The starting design is an 85-residue minibinder against a bacterial YdhG-like domain-containing protein.

Target: MDISEQVEAYLVGLPEPKQADLRQVHARMLSDFPDSRLWFTDGTNEEGKVVANPNIGYGVFALTYADGSSREFYRVGMSANSSGISVYVLGLDDKTYLSRTYGAEIGKASVTGYCIKFTRLSAIDADVLHAAMSHGMTIDHTA

Starting design: MKKSVRELIKEALEEMPKYSKFDDIREDIKEDYNSIDDDEDLVDSFMDKMIIVGAIIRPGEKKFKKIKEIMEAVGELREELRKKR

Co-folded model of the target and the binder:
């Protein structure tokens, strides 16, 4: 299956209203970043064991390690879980940026240095969420 | 397999790689451990963060063997919890 088919299979398996909430966020990301890389992981490791929750990923940056090597990873991620929806904005150097910039305006969400977590999209400002995700897509990652 | 979800997560915190750009993940796991009462919700929150931990640990590096084994054990235990109810 290609990535788009994997994402659809994941979304269709989610209960409502969580499925509709994720579909709305996903559709807006595809609309505004149509040329960005799309990722999907079902959370399995190389041996087929489930070690993480599934994630939809958007964009690409290089994670660099102390030895100078690197690997590609997504800039923005999204996952459903038992308590709601988690949106990851990765690679930020300032651990307070998301909270300072979006925390007061986003609504009923938990905002950390790398994650915005909420129960329902209707309980938050979807435009503020999209602004945070768009920031993650456009920041300049230094090597 | 007699270890609880909470024992496994506590071991994961001890074995978690220290990586300066993602040190806040470790603190977030600690906060969840101390504030989430329901074990199924706790393990689900833990597995949310494991996608990022997986990006930090590289496949095949032997120094990460223990954290990889713990992640697998937590995943298996979550599946057991779901089947019980």
């Amino acid at each position: 299956m290609d990535i788009s088919e994997q994402v659809e299979a994941y979304l269709v398996g989610l209960p409502e209203p969580k499925q509709a909430d994720l579909r709305q966020v996903h559709a807006r990301m595809l609309s505004d970043f149509p040329d960005s890389r799309l990722w999907f992981t079902d959370g399995t490791n190389e041996e087929g064991k489930v070690v993480a929750n599934p994630n939809i990923g958007y964009g690409v940056f290089a994670l660099t390690y102390a030895d100078g090597s690197s690997r590609e990873f997504y800039r923005v991620g999204m996952s459903a879980n038992s308590s709601g929806i988690s949106v990851y904005v990765l690679g930020l150097d300032d651990k307070t940026y998301l909270s300072r910039t979006y925390g007061a305006e986003i609504g009923k969400a938990s905002v950390t240095g790398y994650c915005i977590k909420f129960t329902r999209l209707s309980a938050i400002d979807a435009d503020v969420l999209h602004a945070a995700m768009s920031h993650g897509m456009t920041i300049d990652h230094t090597a | 397999m007699k270890k609880s979800v909470r024992e496994l997560i506590k071991e994961a915190l001890e074995e978690m790689p220290k990586y300066s750009k993602f040190d806040d993940i470790r603190e977030d796991i600690k906060e969840d451990y101390n504030s989430i009462d329901d074990d199924e919700d706790l393990v689900d929150s833990f597995m949310d963060k494991m996608i990022i931990v997986g990006a930090i640990i590289r496949p095949g590096e032997k120094k990460f063997k223990k954290i990889k084994e713990i992640m697998e054990a937590v995943g298996e235990l979550r599946e057991e919890l779901r089947k019980k109810r």

The binder's third helix lies across the target's strands and adjoining loops. Along it, Asp44 and Asp48 hydrogen-bond around target Asn53 and Asn81, while Ile52 rests on target Tyr88 and Leu90. The second helix meets target Tyr114, the fourth runs by target Lys49, and loop residue Arg58 reaches target Asp67. All structures and binding changes here come from computer predictions, not measurements.

## Trial 1: Position 79

E79Q removes a charge from the fourth helix, where Glu79 has no lasting contact with the target. Predicted binding is essentially unchanged, and the starting sequence remains the working design. Gln79 is equally detached, which probably explains the indifference.

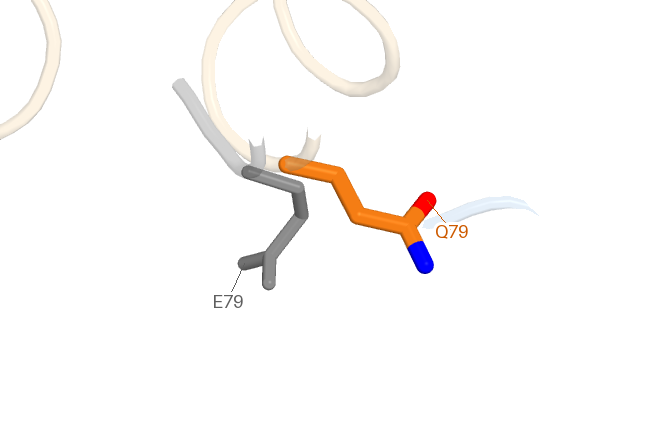
E79Q has no target residue near enough to draw; close-ups show old side chains in gray, new ones in orange and target residues in blue. Each close-up shows one of several predicted models, with close polar atoms joined by dashes; the discussion ignores those that don't recur across predictions.

## Trial 2: Positions 28, 47 and 52

D28L, M47S and I52V arrive together. Asp28 touches target Thr112 and hydrogen-bonds to Tyr114, Met47 covers target Val50, Val51 and Ala52, and Ile52 sits on target Tyr88 and Leu90.

The result is a much poorer predicted binder and is dropped. Leu28 cannot make the hydrogen bond, Ser47 keeps the backbone bond to target Asn53 but leaves both valines, and Val52 touches target Tyr88 and Tyr114 but not Leu90. Thinner hydrophobic packing is a plausible cause, though the replacements cannot be judged separately.

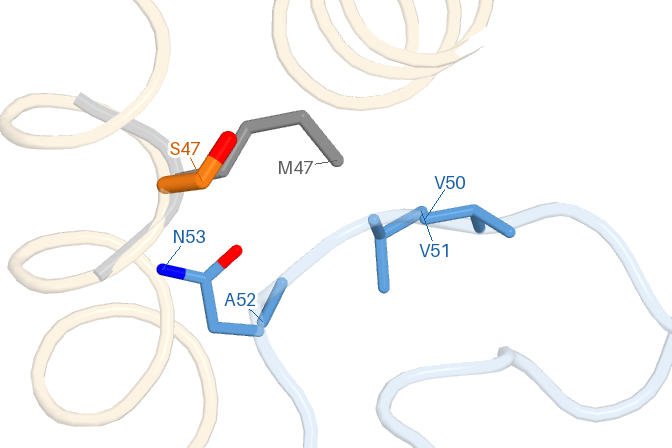
M47S with target Val50, Val51, Ala52 and Asn53.

## Trial 3: Positions 24, 56 and 58

D24E, I56L and R58K each preserve the side chain's chemical class. Asp24 lies against target Lys95 and Tyr114, and Ile56 grazes target Tyr65. Arg58 rests on that tyrosine, forms a salt bridge with target Asp67 and hydrogen-bonds to Ser69.

This is a better predicted binder, and all three replacements enter the working design. The longer Glu24 hydrogen-bonds to the backbone of target Gly113, Leu56 stays peripheral, and Lys58 retains the arginine's partners. Binder Pro59 settles onto target Tyr65 and Arg71, while binder Tyr19 and Phe22 lose their holds on target Thr64 and Leu63. A closer-fitting loop may help, but no single replacement can take the credit.

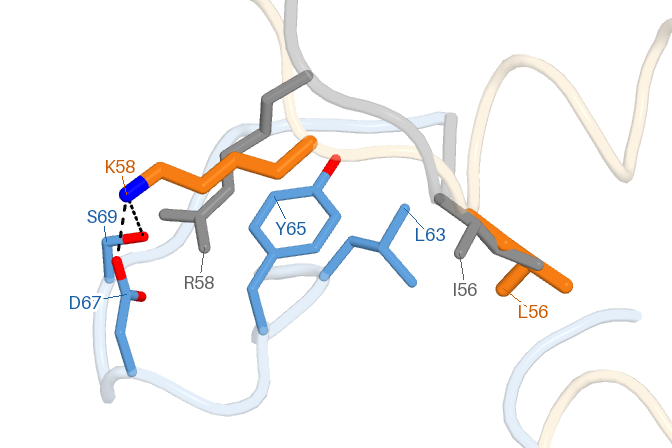
R58K and I56L beside target Leu63, Tyr65, Asp67 and Ser69.

## Trial 4: Position 24

E24Q neutralizes the glutamate that touches target Tyr114 and bonds to the Gly113 backbone. The variant is neither a better nor a poorer predicted binder, so Glu24 stays. Gln24 keeps only the tyrosine contact, suggesting that both the charge and the backbone bond are dispensable.

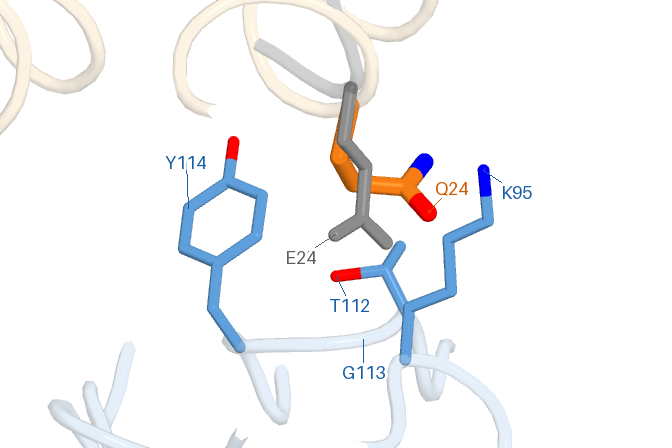
E24Q near target Lys95, Thr112, Gly113 and Tyr114.

## Trial 5: Positions 24, 48 and 52

This trial combines E24K, D48T and I52V. Glu24 sits by target Gly113 and Tyr114, and Ile52 by target Tyr88, Leu90 and Tyr114. The Asp48 side chain hydrogen-bonds to target Asn53, Ser79, Asn81 and Ser86.

Together they make a poorer predicted binder, and none is kept. Lys24 finds the backbone of target Leu92 and Asp93, Thr48 retains only the Asn53 bond, and Val52 again misses Leu90. A lone hydroxyl cannot serve as many donors as a carboxylate, so the dismantled network is a reasonable suspect, although its share of the loss is unknown.

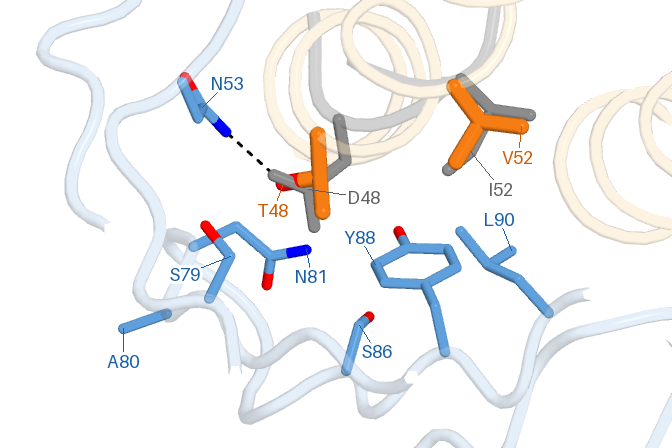
D48T and I52V among target Asn53, Ser79, Ala80, Asn81, Ser86, Tyr88 and Leu90.

## Trial 6: Position 52

I52S puts a small polar residue where isoleucine meets target Tyr88, Leu90 and Tyr114. It yields a far poorer predicted binder, and Ile52 is retained. Ser52 only brushes the tyrosines and does not reach the leucine. As the sole replacement, it gives good evidence that this patch needs nonpolar bulk.

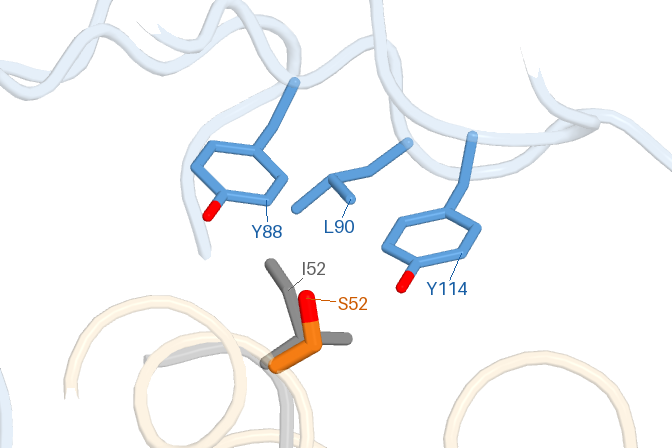
I52S facing target Tyr88, Leu90 and Tyr114.

## Trial 7: Positions 51, 55 and 58

I51L, A55E and K58L alter the end of the third helix and the following loop. Ile51 touches target Asn53 and Asn55. Ala55 rests on target Phe73, its backbone bonded to Tyr65 and Arg71, and Lys58 pairs with target Asp67 and Ser69.

The combination is set aside as a much poorer predicted binder. Leu51 trades target Asn53 for Ala52, Glu55 reaches target Thr41 but loses the Tyr65 bond, and Leu58 gives up its polar contacts. Farther away, binder Asp44 loses its contacts with target Asn53 and Asn81. The missing salt bridge or a shifted helix could each contribute.

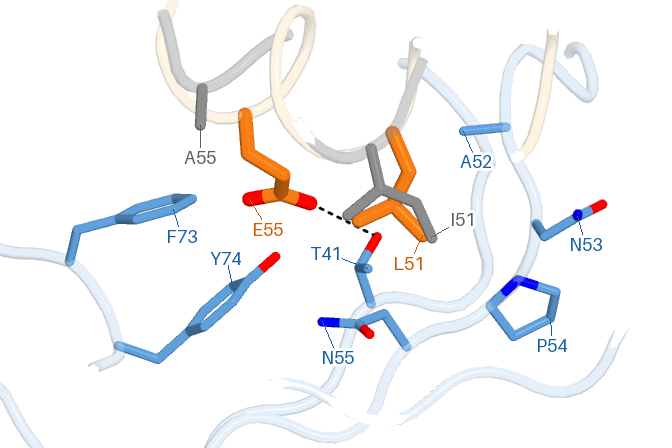
I51L and A55E with target Thr41, Ala52, Asn53, Pro54, Asn55, Phe73 and Tyr74.

## Trial 8: Position 76

E76W places a large aromatic where glutamate forms a salt bridge with target Lys49. The prediction hardly moves, and the working design keeps Glu76. Trp76 finds no stable partner, so the bridge seems to add little, as is common for charge pairs exposed to water.

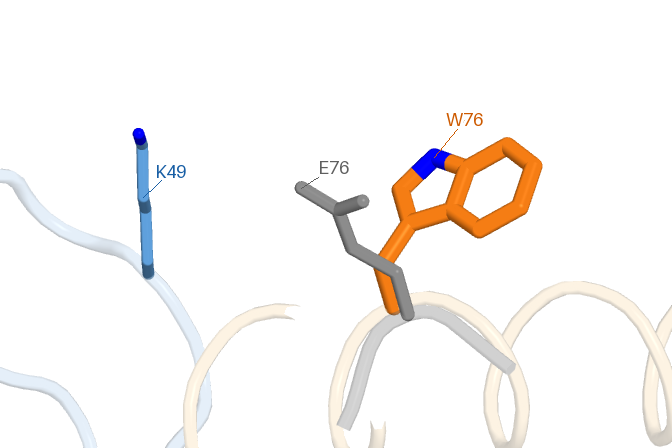
E76W beside target Lys49.

## Trial 9: Position 45

S45N enlarges a third-helix serine that only skims target Lys117. A better predicted binder results, and it becomes the working design. Binder Asn45 hydrogen-bonds to target Ser83 and Lys117, probably because its amide reaches farther and can both donate and accept. The gain comes despite lost hydrogen bonds elsewhere, including that from binder Lys58 to target Ser69.

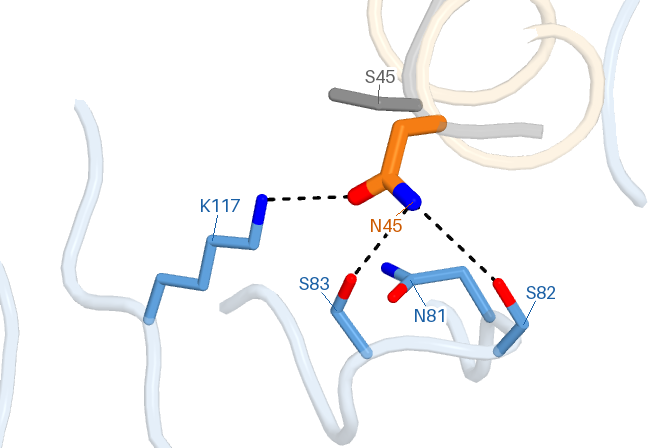
S45N with target Asn81, Ser82, Ser83 and Lys117.

## Trial 10: Position 24

E24F swaps the glutamate beside target Gly113 and Tyr114 for an aromatic ring. The variant is a poorer predicted binder and goes no further. Phe24 touches target Lys95, Gly113 and Tyr114, but binder Asp28 and Asp48 lose bonds to target Tyr114 and Tyr88, respectively. Since glutamine also lacks the Gly113 bond and is tolerated, disturbance by the bulky ring is the likelier explanation.

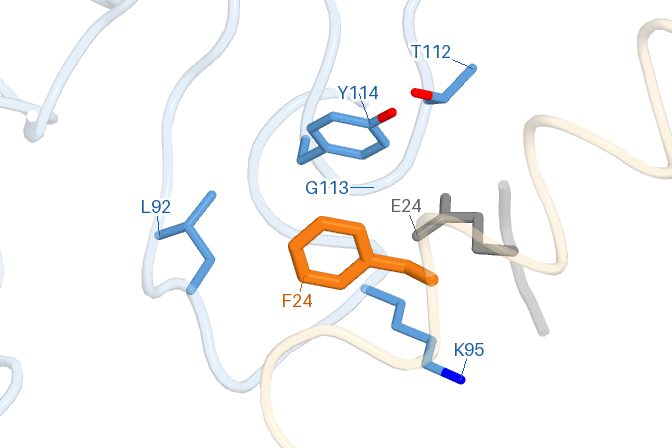
E24F among target Leu92, Lys95, Thr112, Gly113 and Tyr114.

## Trial 11: Positions 44, 50 and 75

D44S, M50Y and G75S are made together. Asp44 lies against target Asn81 and hydrogen-bonds to Asn53 and the Ser82 backbone. Met50 rests on target Ala52, and Gly75 barely meets target Val50.

The outcome is a far poorer predicted binder, leaving the working design as it was. Ser44 loses the hydrogen bonds and Tyr50 merely grazes target Val51, while Ser75 gains a bond to the target's Val50 backbone. Weaker anchoring of the third helix may be responsible, though the individual effects are unresolved.

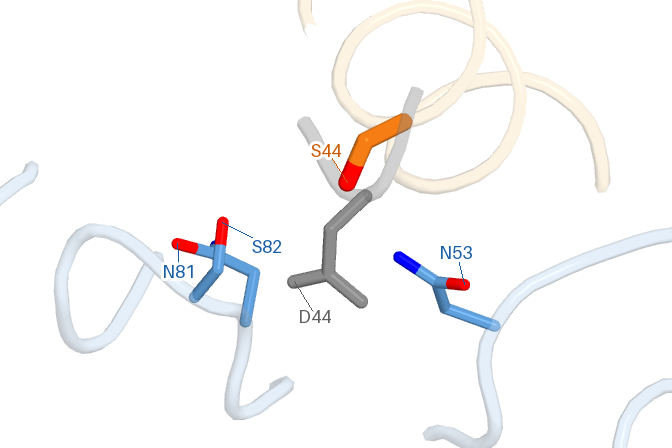
D44S near target Asn53, Asn81 and Ser82.

## Trial 12: Position 52

I52L moves the branch in the side chain lying on target Tyr88 and Leu90. This is a comparable predicted binder, and isoleucine stays. Leu52 keeps both contacts and also touches target Tyr114. Set against serine, this suggests that hydrophobic size matters more here than exact shape.

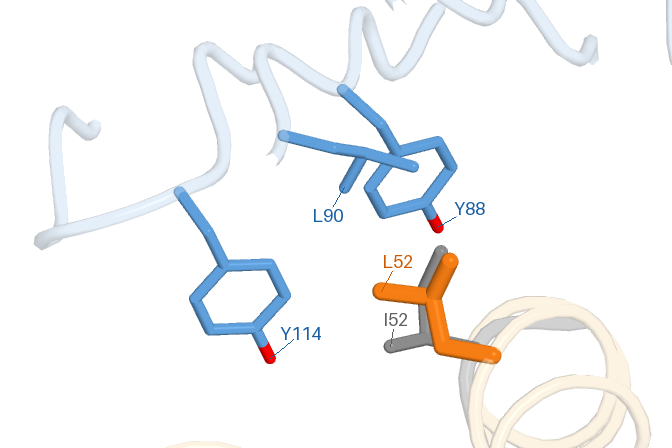
I52L against target Tyr88, Leu90 and Tyr114.

## Trial 13: Position 43

V43I adds a carbon to a third-helix residue with no persistent target contact. The design becomes a poorer predicted binder, so Val43 remains. Ile43 does not engage the target either, and the contacts do not explain the loss. Altered packing within the binder is one possibility.

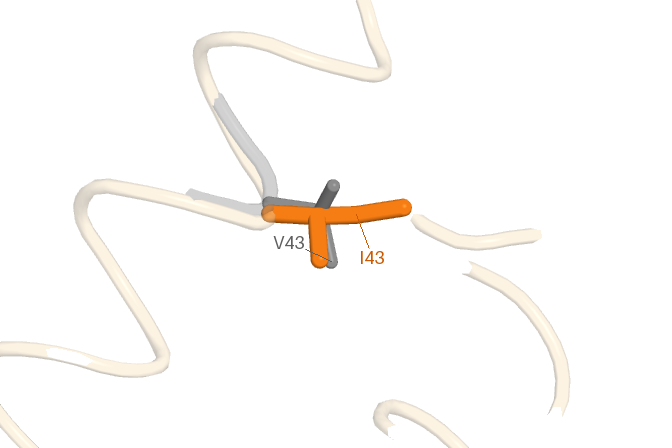
V43I, with no target residue close enough to show.

## Trial 14: Position 79

E79Q returns on the current working design, where Glu79 still has no regular target partner. Predicted binding holds level, and the replacement is not adopted. Gln79 again stays off the interface, so this charge appears unimportant in either background.

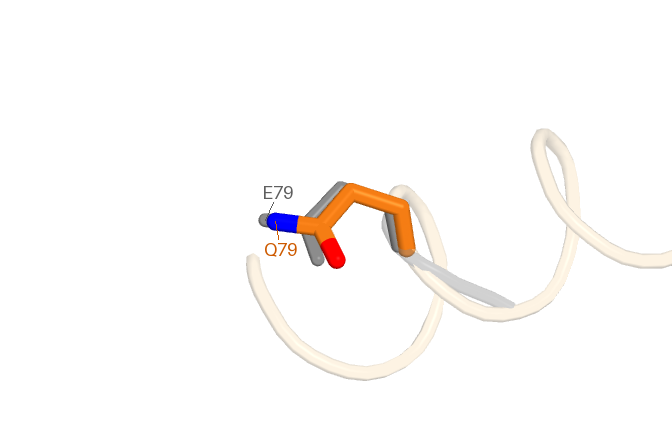
E79Q, with no target residue within drawing range.

## Trial 15: Position 67

I67L changes a fourth-helix isoleucine that has no consistent contact with the target. It makes no appreciable difference to predicted binding, and Ile67 is kept. Leu67 also stays clear of the target, and its similar size presumably suits the binder equally well.

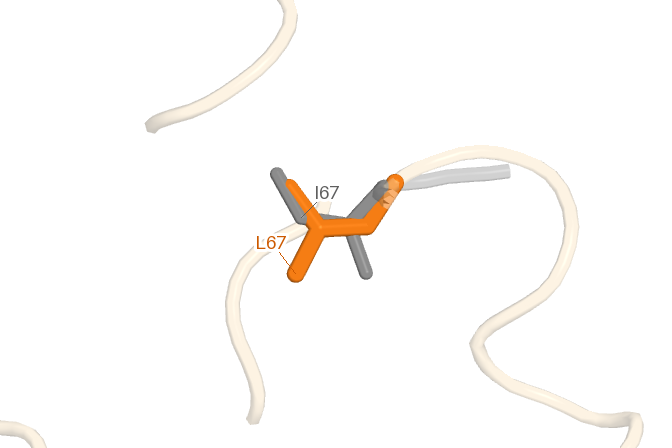
I67L, shown without target residues because none is nearby.

## Trial 16: Position 57

I57V shortens a loop residue that lightly touches target Tyr65. This gives a poorer predicted binder and is not carried forward. Val57 still grazes the tyrosine, but binder Ala55 loses its bond to target Arg71, Lys58 no longer lies against target Asp67, and Pro59 leaves target Tyr65. Ile57 may therefore help position its neighbors.

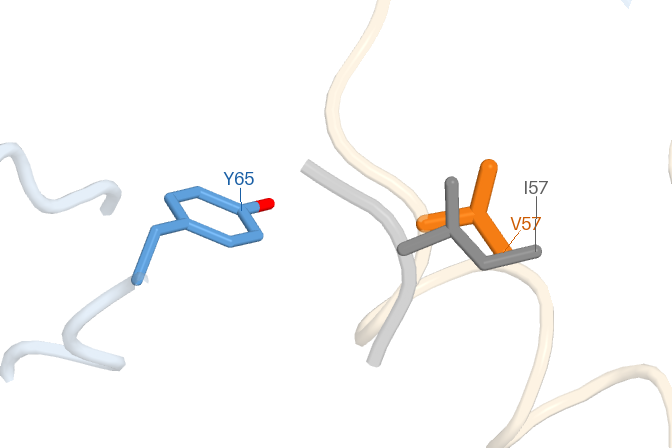
I57V next to target Tyr65.

## The resulting design

The best design is that of trial 9, carrying D24E, S45N, I56L and R58K. It is a far better predicted binder than the start, and its interface is modelled with confidence.

Final design: MKKSVRELIKEALEEMPKYSKFDEIREDIKEDYNSIDDDEDLVDNFMDKMIIVGALIKPGEKKFKKIKEIMEAVGELREELRKKR

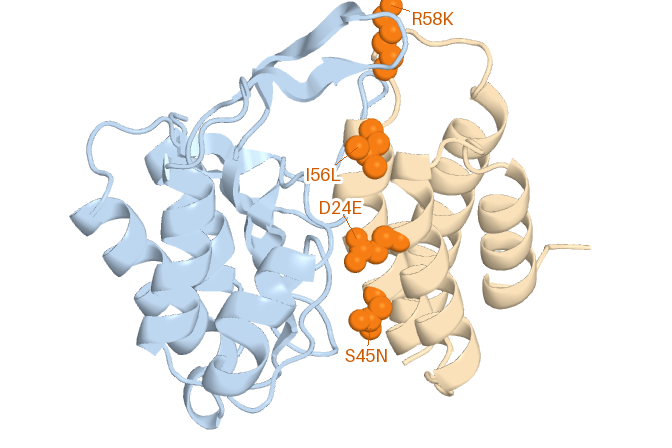
The final complex, with the target in pale blue, the binder in pale orange and side chains that differ from the start as orange spheres.

The predictions favor a third helix that pairs hydrophobic packing with well-placed polar groups. The clearest preferences are isoleucine or leucine at binder position 52, over target Tyr88 and Leu90, and asparagine at 45, reaching target Ser83 and Lys117. They also favor keeping Asp44 and Asp48 by target Asn53 and Asn81, Met47 over target Val50 to Ala52, a small residue at 55, and a positive charge at 58 for target Asp67, though that evidence comes only from combined replacements.

Beside target Tyr114, binder position 24 accepts glutamate or glutamine, while positions 67, 76 and 79 tolerate the replacements tried without gain. The predictions argue against a small polar residue at 52, phenylalanine at 24, and even the modest changes V43I and I57V, at positions that make little or no contact with the target.